# Fitting a minibinder to phosphoenolpyruvate carboxykinase

A surface that mixes exposed nonpolar groups with charged ones poses a chemical problem: covering it displaces water, and any charge buried along the way needs a new partner. A 65-residue minibinder faced such a site, mostly helical, on phosphoenolpyruvate carboxykinase from Prevotellaceae.

Target sequence: MDNVRTENIDLNVASHAYYFNIADFIVKILFEDISKNNIDLLPSLNDFSISNNSDGNFLFCLYVVSVLPEIGICKNHIGSFDTGNGCVIVDQLESGEYLFSVNDICNNVCCELLTDKTFTECHCVLKGDASMRRFGLNNALMMIYAFAGSSKGALLIHASAIKYGDDGIAFIAKSGTGKSTHTGLWIKHIFNSELLNDDNPIIRIINDVPYLYGSPWSGKTPCYRNVKTKLRALVRIERGDCNHIKKLRPTEAFASILPCCSTMKWDTLVYDSICSNIIQIISKIDIYTLYCLPDRNAALLCHEKILNKKI

Starting binder: MSPKEIRREIFEEVRQIVKELEGAPLSEEDRELVEMLVDPDEDSTFRNFPDVALKRILELRREQR

Co-folded model of the target and the binder:
Amino acid sequence: MDNVRTENIDLNVASHAYYFNIADFIVKILFEDISKNNIDLLPSLNDFSISNNSDGNFLFCLYVVSVLPEIGICKNHIGSFDTGNGCVIVDQLESGEYLFSVNDICNNVCCELLTDKTFTECHCVLKGDASMRRFGLNNALMMIYAFAGSSKGALLIHASAIKYGDDGIAFIAKSGTGKSTHTGLWIKHIFNSELLNDDNPIIRIINDVPYLYGSPWSGKTPCYRNVKTKLRALVRIERGDCNHIKKLRPTEAFASILPCCSTMKWDTLVYDSICSNIIQIISKIDIYTLYCLPDRNAALLCHEKILNKKI
Amino acid sequence: MSPKEIRREIFEEVRQIVKELEGAPLSEEDRELVEMLVDPDEDSTFRNFPDVALKRILELRREQR
Repeated sequence: MDNVRTENIDLNVASHAYYFNIADFIVKILFEDISKNNIDLLPSLNDFSISNNSDGNFLFCLYVVSVLPEIGICKNHIGSFDTGNGCVIVDQLESGEYLFSVNDICNNVCCELLTDKTFTECHCVLKGDASMRRFGLNNALMMIYAFAGSSKGALLIHASAIKYGDDGIAFIAKSGTGKSTHTGLWIKHIFNSELLNDDNPIIRIINDVPYLYGSPWSGKTPCYRNVKTKLRALVRIERGDCNHIKKLRPTEAFASILPCCSTMKWDTLVYDSICSNIIQIISKIDIYTLYCLPDRNAALLCHEKILNKKI
Repeated sequence: MSPKEIRREIFEEVRQIVKELEGAPLSEEDRELVEMLVDPDEDSTFRNFPDVALKRILELRREQR
């Protein structure tokens, strides 16, 4: 088998490369052996698929292989992240590459992922049944995207997102506080509102303008839209005894957004890039806290405040 | 505000909160979190601002006031 060096379109019969446009970045995924693992593991990427691209300008390349490239002898354990639906175990080689183990909620290894220092050339081995391999591959892609995109003004954020006309509004909350419940109220009660993404929208800052995109990664409600909006506001949802909304000062805005981003605290470049992206967002749009009941009037109040319109 | 001004305001406010919490009767756990946020100047990276610690000091200031 000829690996990453033979990425031309006339590779042998067993391998195939696929190309995707996600938030205006091109991502390449190559399956070494399509009889073992293939694009059917990634149904959520269907609306992001593009024609064969030979330009070579990718945010990252991911190679789904049977055996990882040979790893040097020394590695250091960095730590573990709880991902809410499993965990990720991280080691770093002395030469700087990362080795990730993407595990499900039952602690089964679903994906072993080797990345370079910049997350641009990545290799993974998928493990287990089709469900485990799908889980591992999707989570690996999302993680690589968050890290590789950080230095290019992209921010993958744990939020529920509304498209209101051409405007995007992102809602964040502590786990279980009701960001999806609140976007549901917008969809039900506010004309011209639709779900953009339920769990993992992408913010990009392009020429000093923040945009909110759908992504191929969604939570409980499948919503995989290749759609771009202008980011109008970001709202933290809090439970309250009555409905009221206030604008956040920069420190509280930063403290609210940072936990919603996938970070790698041990990697200075990724962490600084993510923090810089958050600072850029705070400088360009208003960030609010909505203290609310789970009712219609909460959504109407929020809409009026953000859009200066009474319904 | 520019991004640089936003960054400066955040660093200054965190530094002020840490100073306000010196001498407060904090649990050992809370004291360890506050100590994570000691940062030398406004040119420092945010790597010393763990999200758990930052969130906690904002809560602690509200409780002290």

All structures and outcomes here were computed, and none was confirmed by experiment. Every change was made in the binder, and residues numbered above 65 belong to the target.

## Round 1: p.Ile6Met and p.Glu13Arg

Together, p.Ile6Met and p.Glu13Arg seemed to diminish predicted affinity greatly. Met6 kept isoleucine's contacts with target Pro250, Ile279, Ile282 and Ser283. Glu13, however, had formed a salt bridge with target Arg249 and a hydrogen bond to Thr251. Arg13 lost both and put two positive charges together, the likelier cause. Neither change was kept.

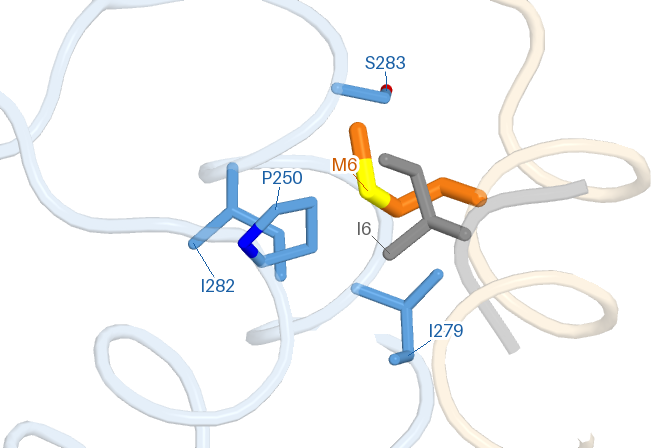
The p.Ile6Met change, old side chain gray and new orange, with target Pro250, Ile279, Ile282 and Ser283 in blue. Here and below, any dashes link polar atoms that lie close in one sampled model; the text counts only contacts that most of the models share.

## Round 2: p.Arg7Ile, p.Ile10Ser and p.Phe46Ile

The binder received p.Arg7Ile, p.Ile10Ser and p.Phe46Ile. Severe impairment of predicted binding followed. Arg7 had only grazed the target, but Ile10 had lain against Pro250, Thr251 and Phe254, and Phe46 against Phe254, Cys275 and Ile279. Smaller side chains plausibly left this patch uncovered, although the variant could not be placed reliably. It was dropped.

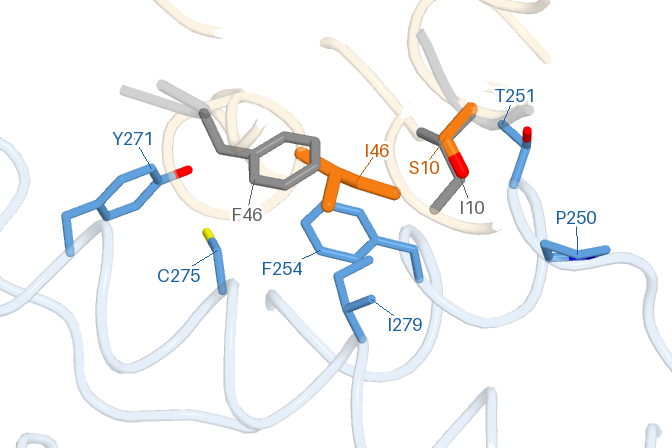
The p.Phe46Ile and p.Ile10Ser changes, laid onto the earlier pose, near target Pro250, Phe254 and Ile279.

## Round 3: p.Ile10Arg and p.Phe46Val

The predicted affinity conferred by p.Ile10Arg and p.Phe46Val trailed far behind that of the starting design, which stayed. No dependable pose emerged. Arginine would bring charge to the nonpolar seat of Ile10, and valine would cover less of target Phe254 than a ring did.

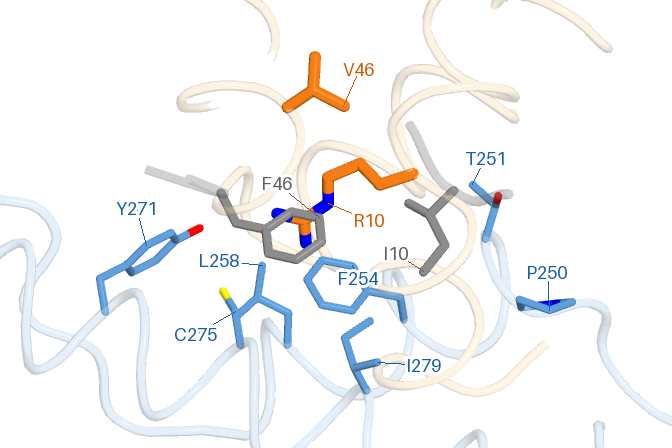
The p.Phe46Val and p.Ile10Arg changes, laid onto the earlier pose, near target Pro250, Phe254 and Ile279.

## Round 4: p.Ile10Phe and p.Phe46Gln

Modelled binding after p.Ile10Phe and p.Phe46Gln was far worse, and both were discarded. The binder's placement was uncertain, so crowding at position 10 and a polar amide facing target Phe254 remained only possible explanations.

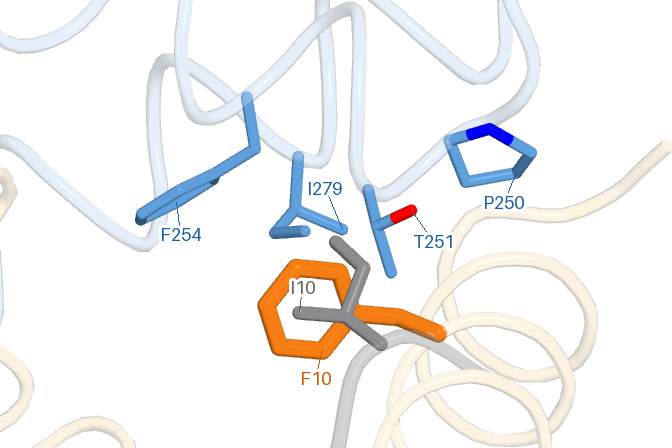
The p.Ile10Phe change with target Pro250, Thr251, Phe254 and Ile279.

## Round 5: p.Glu13Asp and p.Arg61Glu

The pair p.Glu13Asp and p.Arg61Glu appeared to enhance predicted affinity. The shorter Asp13 preserved the salt bridge to target Arg249 and the hydrogen bond to Thr251. In helix 4, Arg61 had held a like charge near Arg249, whereas Glu61 formed a salt bridge with it. Turning repulsion into attraction probably helped, though neither change was tested alone. Both were carried forward.

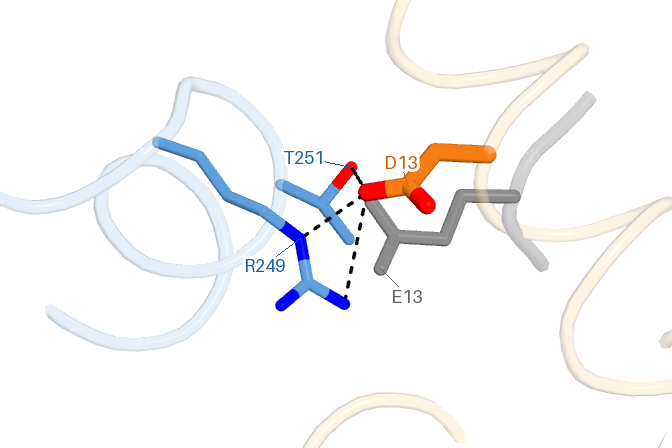
The p.Glu13Asp change with target Arg249 and Thr251.

## Round 6: p.Ile17Asp and p.Asp51Tyr

Next came p.Ile17Asp and p.Asp51Tyr. Predicted binding was badly impaired, so neither stayed. Ile17 had brushed target Arg249, and Asp51 had rested against Leu258. Aspartate may have destabilized helix 1, or tyrosine may have been too bulky, but no trustworthy pose was available to decide.

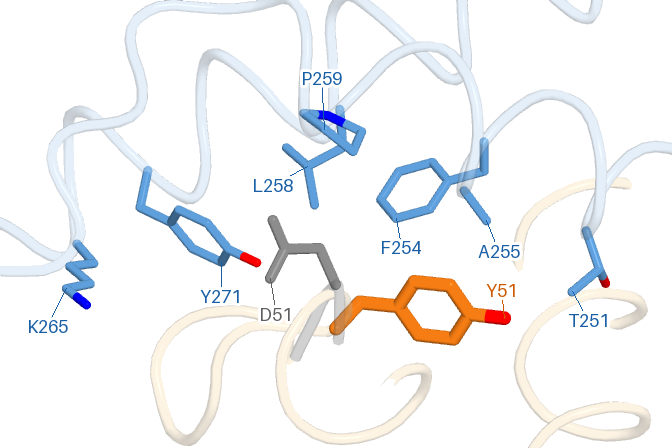
The p.Asp51Tyr change near target Leu258, Pro259 and Lys265.

## Round 7: p.Phe46Tyr, p.Arg47Leu and p.Lys55Ile

The computed affinity with p.Phe46Tyr, p.Arg47Leu and p.Lys55Ile roughly equalled that of the best design so far, which was retained. In helix 3, Tyr46 moved to target Thr268 and Asp272. Arg47 had touched Thr268 and Tyr271, but Leu47 took over Phe254 and Ile279, perhaps compensating. Ile55 removed a like charge near target Lys174, while binder Arg62 approached another, Arg236.

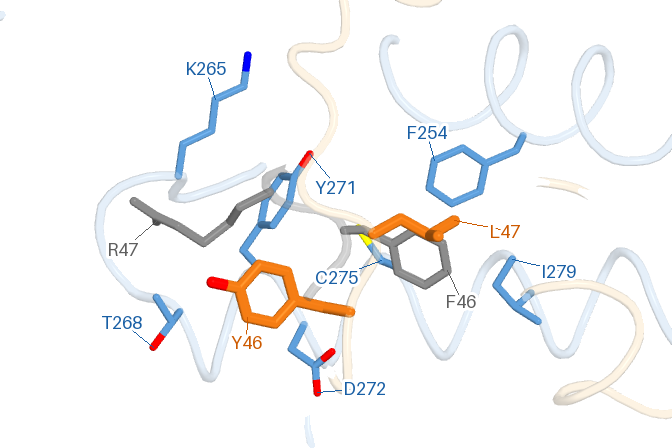
The p.Phe46Tyr and p.Arg47Leu changes near target Phe254, Thr268, Asp272 and Ile279.

## Round 8: p.Phe46Tyr and p.Leu58His

Predicted binding after p.Phe46Tyr and p.Leu58His was much worse. Tyr46 lost target Ile279, this time without Leu47 to cover it. His58 traded leucine's contacts with Thr251 and Glu252 for hydrogen bonds to Arg236 and the Ala255 backbone. The binder shifted and its Leu54 left Phe254, suggesting that the new polar bonds could not repay the lost packing. The pair was dropped.

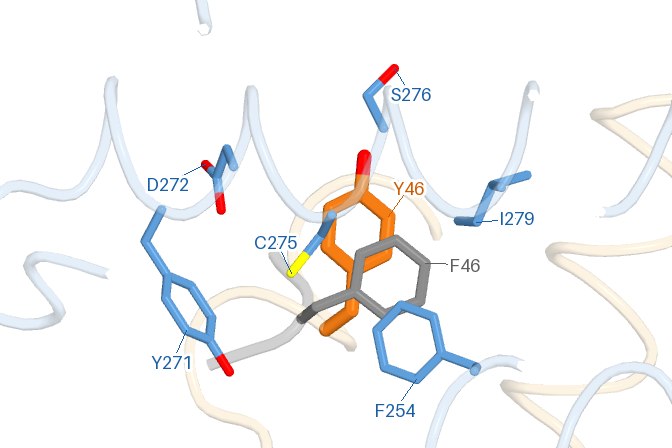
The p.Phe46Tyr change near target Phe254, Cys275 and Ile279.

## Round 9: p.Val18Ala, p.Pro40Ala and p.Pro50Ser

The combination of p.Val18Ala, p.Pro40Ala and p.Pro50Ser seemed to raise predicted affinity. None of the old residues had steadily touched the target, and of the new ones only Ser50 grazed Lys265. Elsewhere, binder Arg7, Phe49 and Leu54 gained contact with Ile279, Phe254 and Ala255 respectively, while some other contacts lapsed. Removing loop prolines may have let the binder settle, but the contacts gave no direct explanation. All three changes were kept.

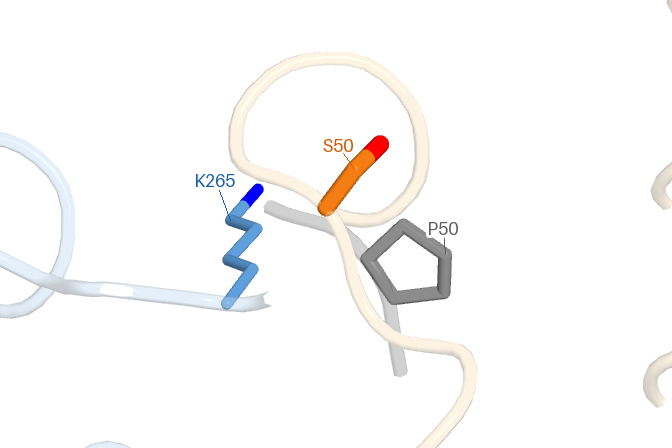
The p.Pro50Ser change with target Lys265.

## Round 10: p.Ile6Leu, p.Ser44Glu and p.Ala53Pro

The binder took on p.Ile6Leu, p.Ser44Glu and p.Ala53Pro, with essentially no net effect on predicted binding. Leu6 met the same target residues as its isomer, consistent with their similar size and hydrophobicity. Positions 44 and 53 stayed off the interface. None was adopted.

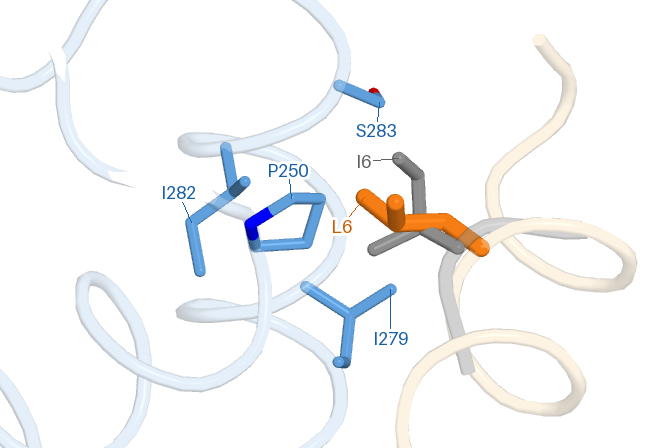
The p.Ile6Leu change with target Pro250, Ile279, Ile282 and Ser283.

## Round 11: p.Ile6Val, p.Ile10Phe and p.Leu54Ile

The affinity expected from p.Ile6Val, p.Ile10Phe and p.Leu54Ile fell far below that of the best design so far. Val6 and Phe10 both lost target Pro250, and Ile54 lost Phe254. All three remained hydrophobic, so shape probably mattered too. They were discarded.

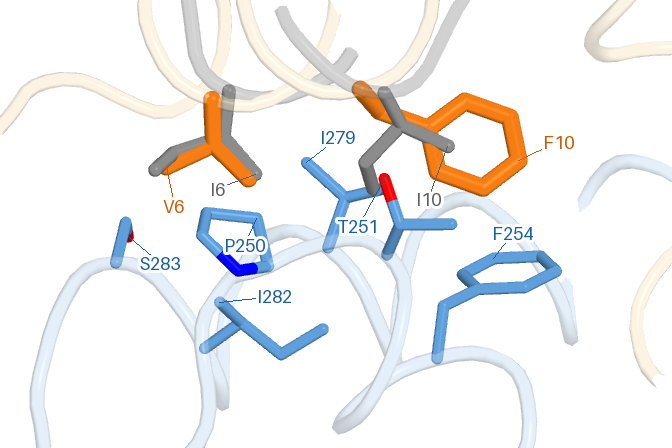
The p.Ile6Val and p.Ile10Phe changes near target Pro250, Phe254 and Ile279.

## Round 12: p.Ile6Leu and p.Gln64Asn

Modelled binding after p.Ile6Leu and p.Gln64Asn was about on par with the best design so far, which stayed. Leu6 again preserved isoleucine's contacts, including target Pro250, and neither amide at position 64 steadily reached the target.

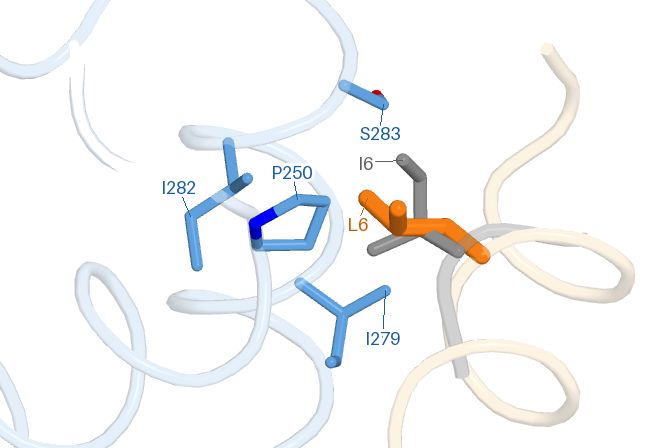
The p.Ile6Leu change among target Pro250, Ile279, Ile282 and Ser283.

## Round 13: p.Ile10His and p.Ile17Glu

Introducing p.Ile10His and p.Ile17Glu seemed to reduce predicted affinity sharply, and neither was kept. No reliable complex emerged. Both replaced nonpolar residues of helix 1 with polar ones, and histidine plausibly fitted poorly between target Pro250 and Phe254.

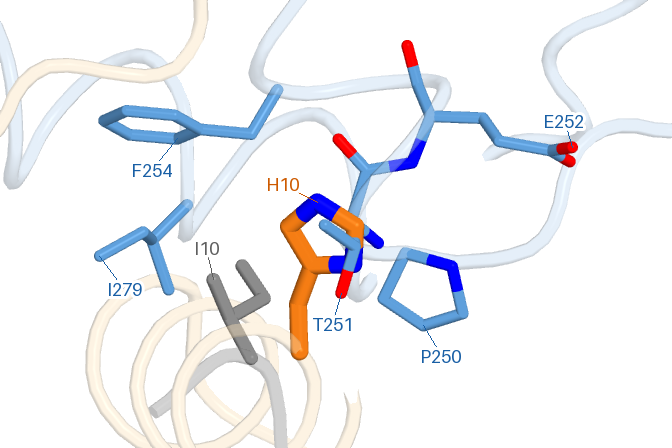
The p.Ile10His change, laid onto the earlier pose, near target Pro250, Thr251 and Phe254.

## Round 14: p.Met1Asn, p.Asp13Trp and p.Asp51Val

The binder was altered by p.Met1Asn, p.Asp13Trp and p.Asp51Val. A large loss of predicted binding followed. Asn1 stayed peripheral, and position 51 switched from target Pro259 to Leu258. Trp13 gave up the Arg249 salt bridge and Thr251 hydrogen bond, while the binder shifted and its Phe46 left Phe254. As in round 1, losing the acid was a likely cause. The set was dropped.

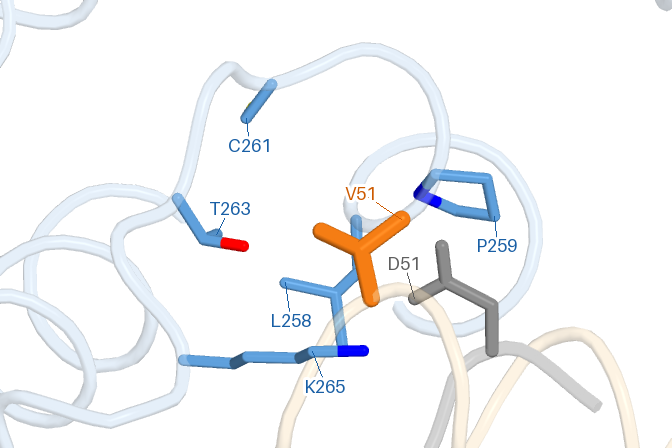
The p.Asp51Val change near target Leu258, Pro259 and Lys265.

## Round 15: p.Ile6Val and p.Leu54Lys

The predicted affinity conferred by p.Ile6Val and p.Leu54Lys trailed that of the best design so far. The shorter Val6 again missed target Pro250, and the charged Lys54 left Phe254 and Ala255 for Pro259. Either loss of nonpolar contact could have contributed, and neither change stayed.

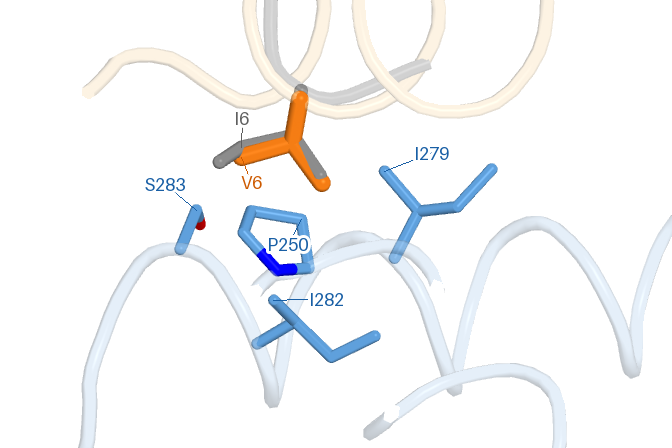
The p.Ile6Val change with target Pro250, Ile279, Ile282 and Ser283.

## Round 16: p.Arg7Ile, p.Arg47Lys and p.Leu58Tyr

Computed binding after p.Arg7Ile, p.Arg47Lys and p.Leu58Tyr was far worse. Ile7 still touched target Ile279. Arg47 had by now formed a salt bridge with Asp272, which Lys47 lost despite its equal charge. Tyr58 moved from Thr251 to Glu252 and Ala255. Together with round 8, this hinted that rings suited position 58 poorly. All were discarded.

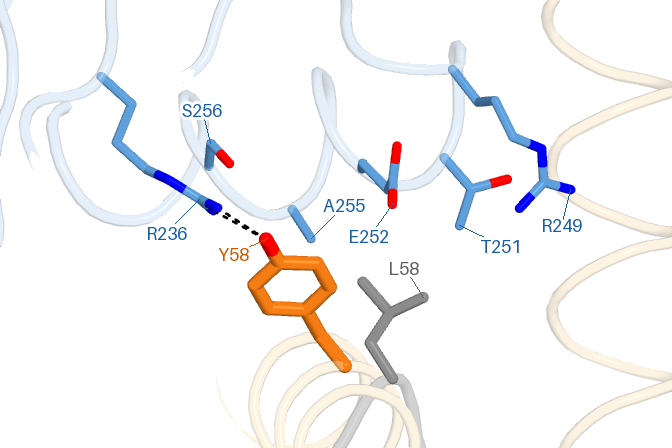
The p.Leu58Tyr change near target Thr251, Glu252 and Ala255.

## Round 17: p.Asp13Glu and p.Leu54Val

The pair p.Asp13Glu and p.Leu54Val appeared to diminish predicted affinity and was not kept. Glu13 maintained aspartate's bonds to target Arg249 and Thr251, whereas Val54 held Ala255 but lost Phe254. Valine's shorter reach was the more visible explanation, though it was not isolated.

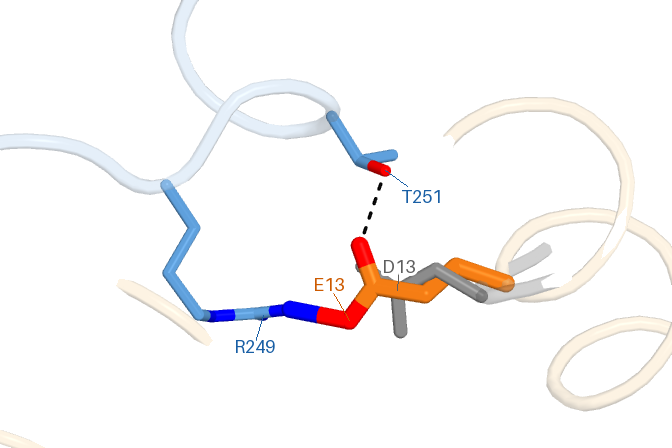
The p.Asp13Glu change with target Arg249 and Thr251.

## The resulting design and what the site favored

The best design came from round 9 and carried p.Glu13Asp, p.Val18Ala, p.Pro40Ala, p.Pro50Ser and p.Arg61Glu. It was predicted to bind far better than the start, with a confidently modelled interface.

Final binder: MSPKEIRREIFEDVRQIAKELEGAPLSEEDRELVEMLVDADEDSTFRNFSDVALKRILELEREQR

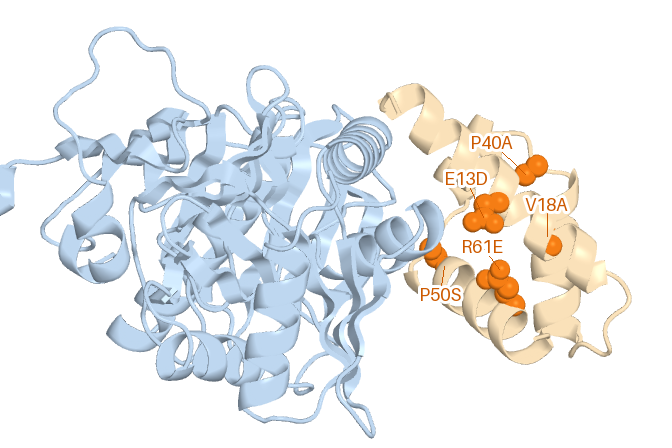
The final complex, target pale blue and binder pale orange, with side chains that differ from the start as orange spheres.

Because changes always came in groups, each preference remained an inference. The predictions favored close nonpolar cover over target Pro250, Phe254 and Ile279, supplied by isoleucine or leucine at binder position 6, isoleucine at 10, phenylalanine at 46 and 49, and leucine at 54. At the edge, they favored acids at 13 and 61 facing target Arg249, and arginine at 47 facing Asp272, although Leu47 was tolerated alongside Tyr46 and Ile55. Replacing the loop prolines at 40 and 50, together with Ala18, was also favored. The predictions argued against polar or aromatic residues at 10, a positive charge or bulky ring at 13, acids at 17, rings at 58, and side chains at 6 or 54 that lost touch with the nonpolar patch.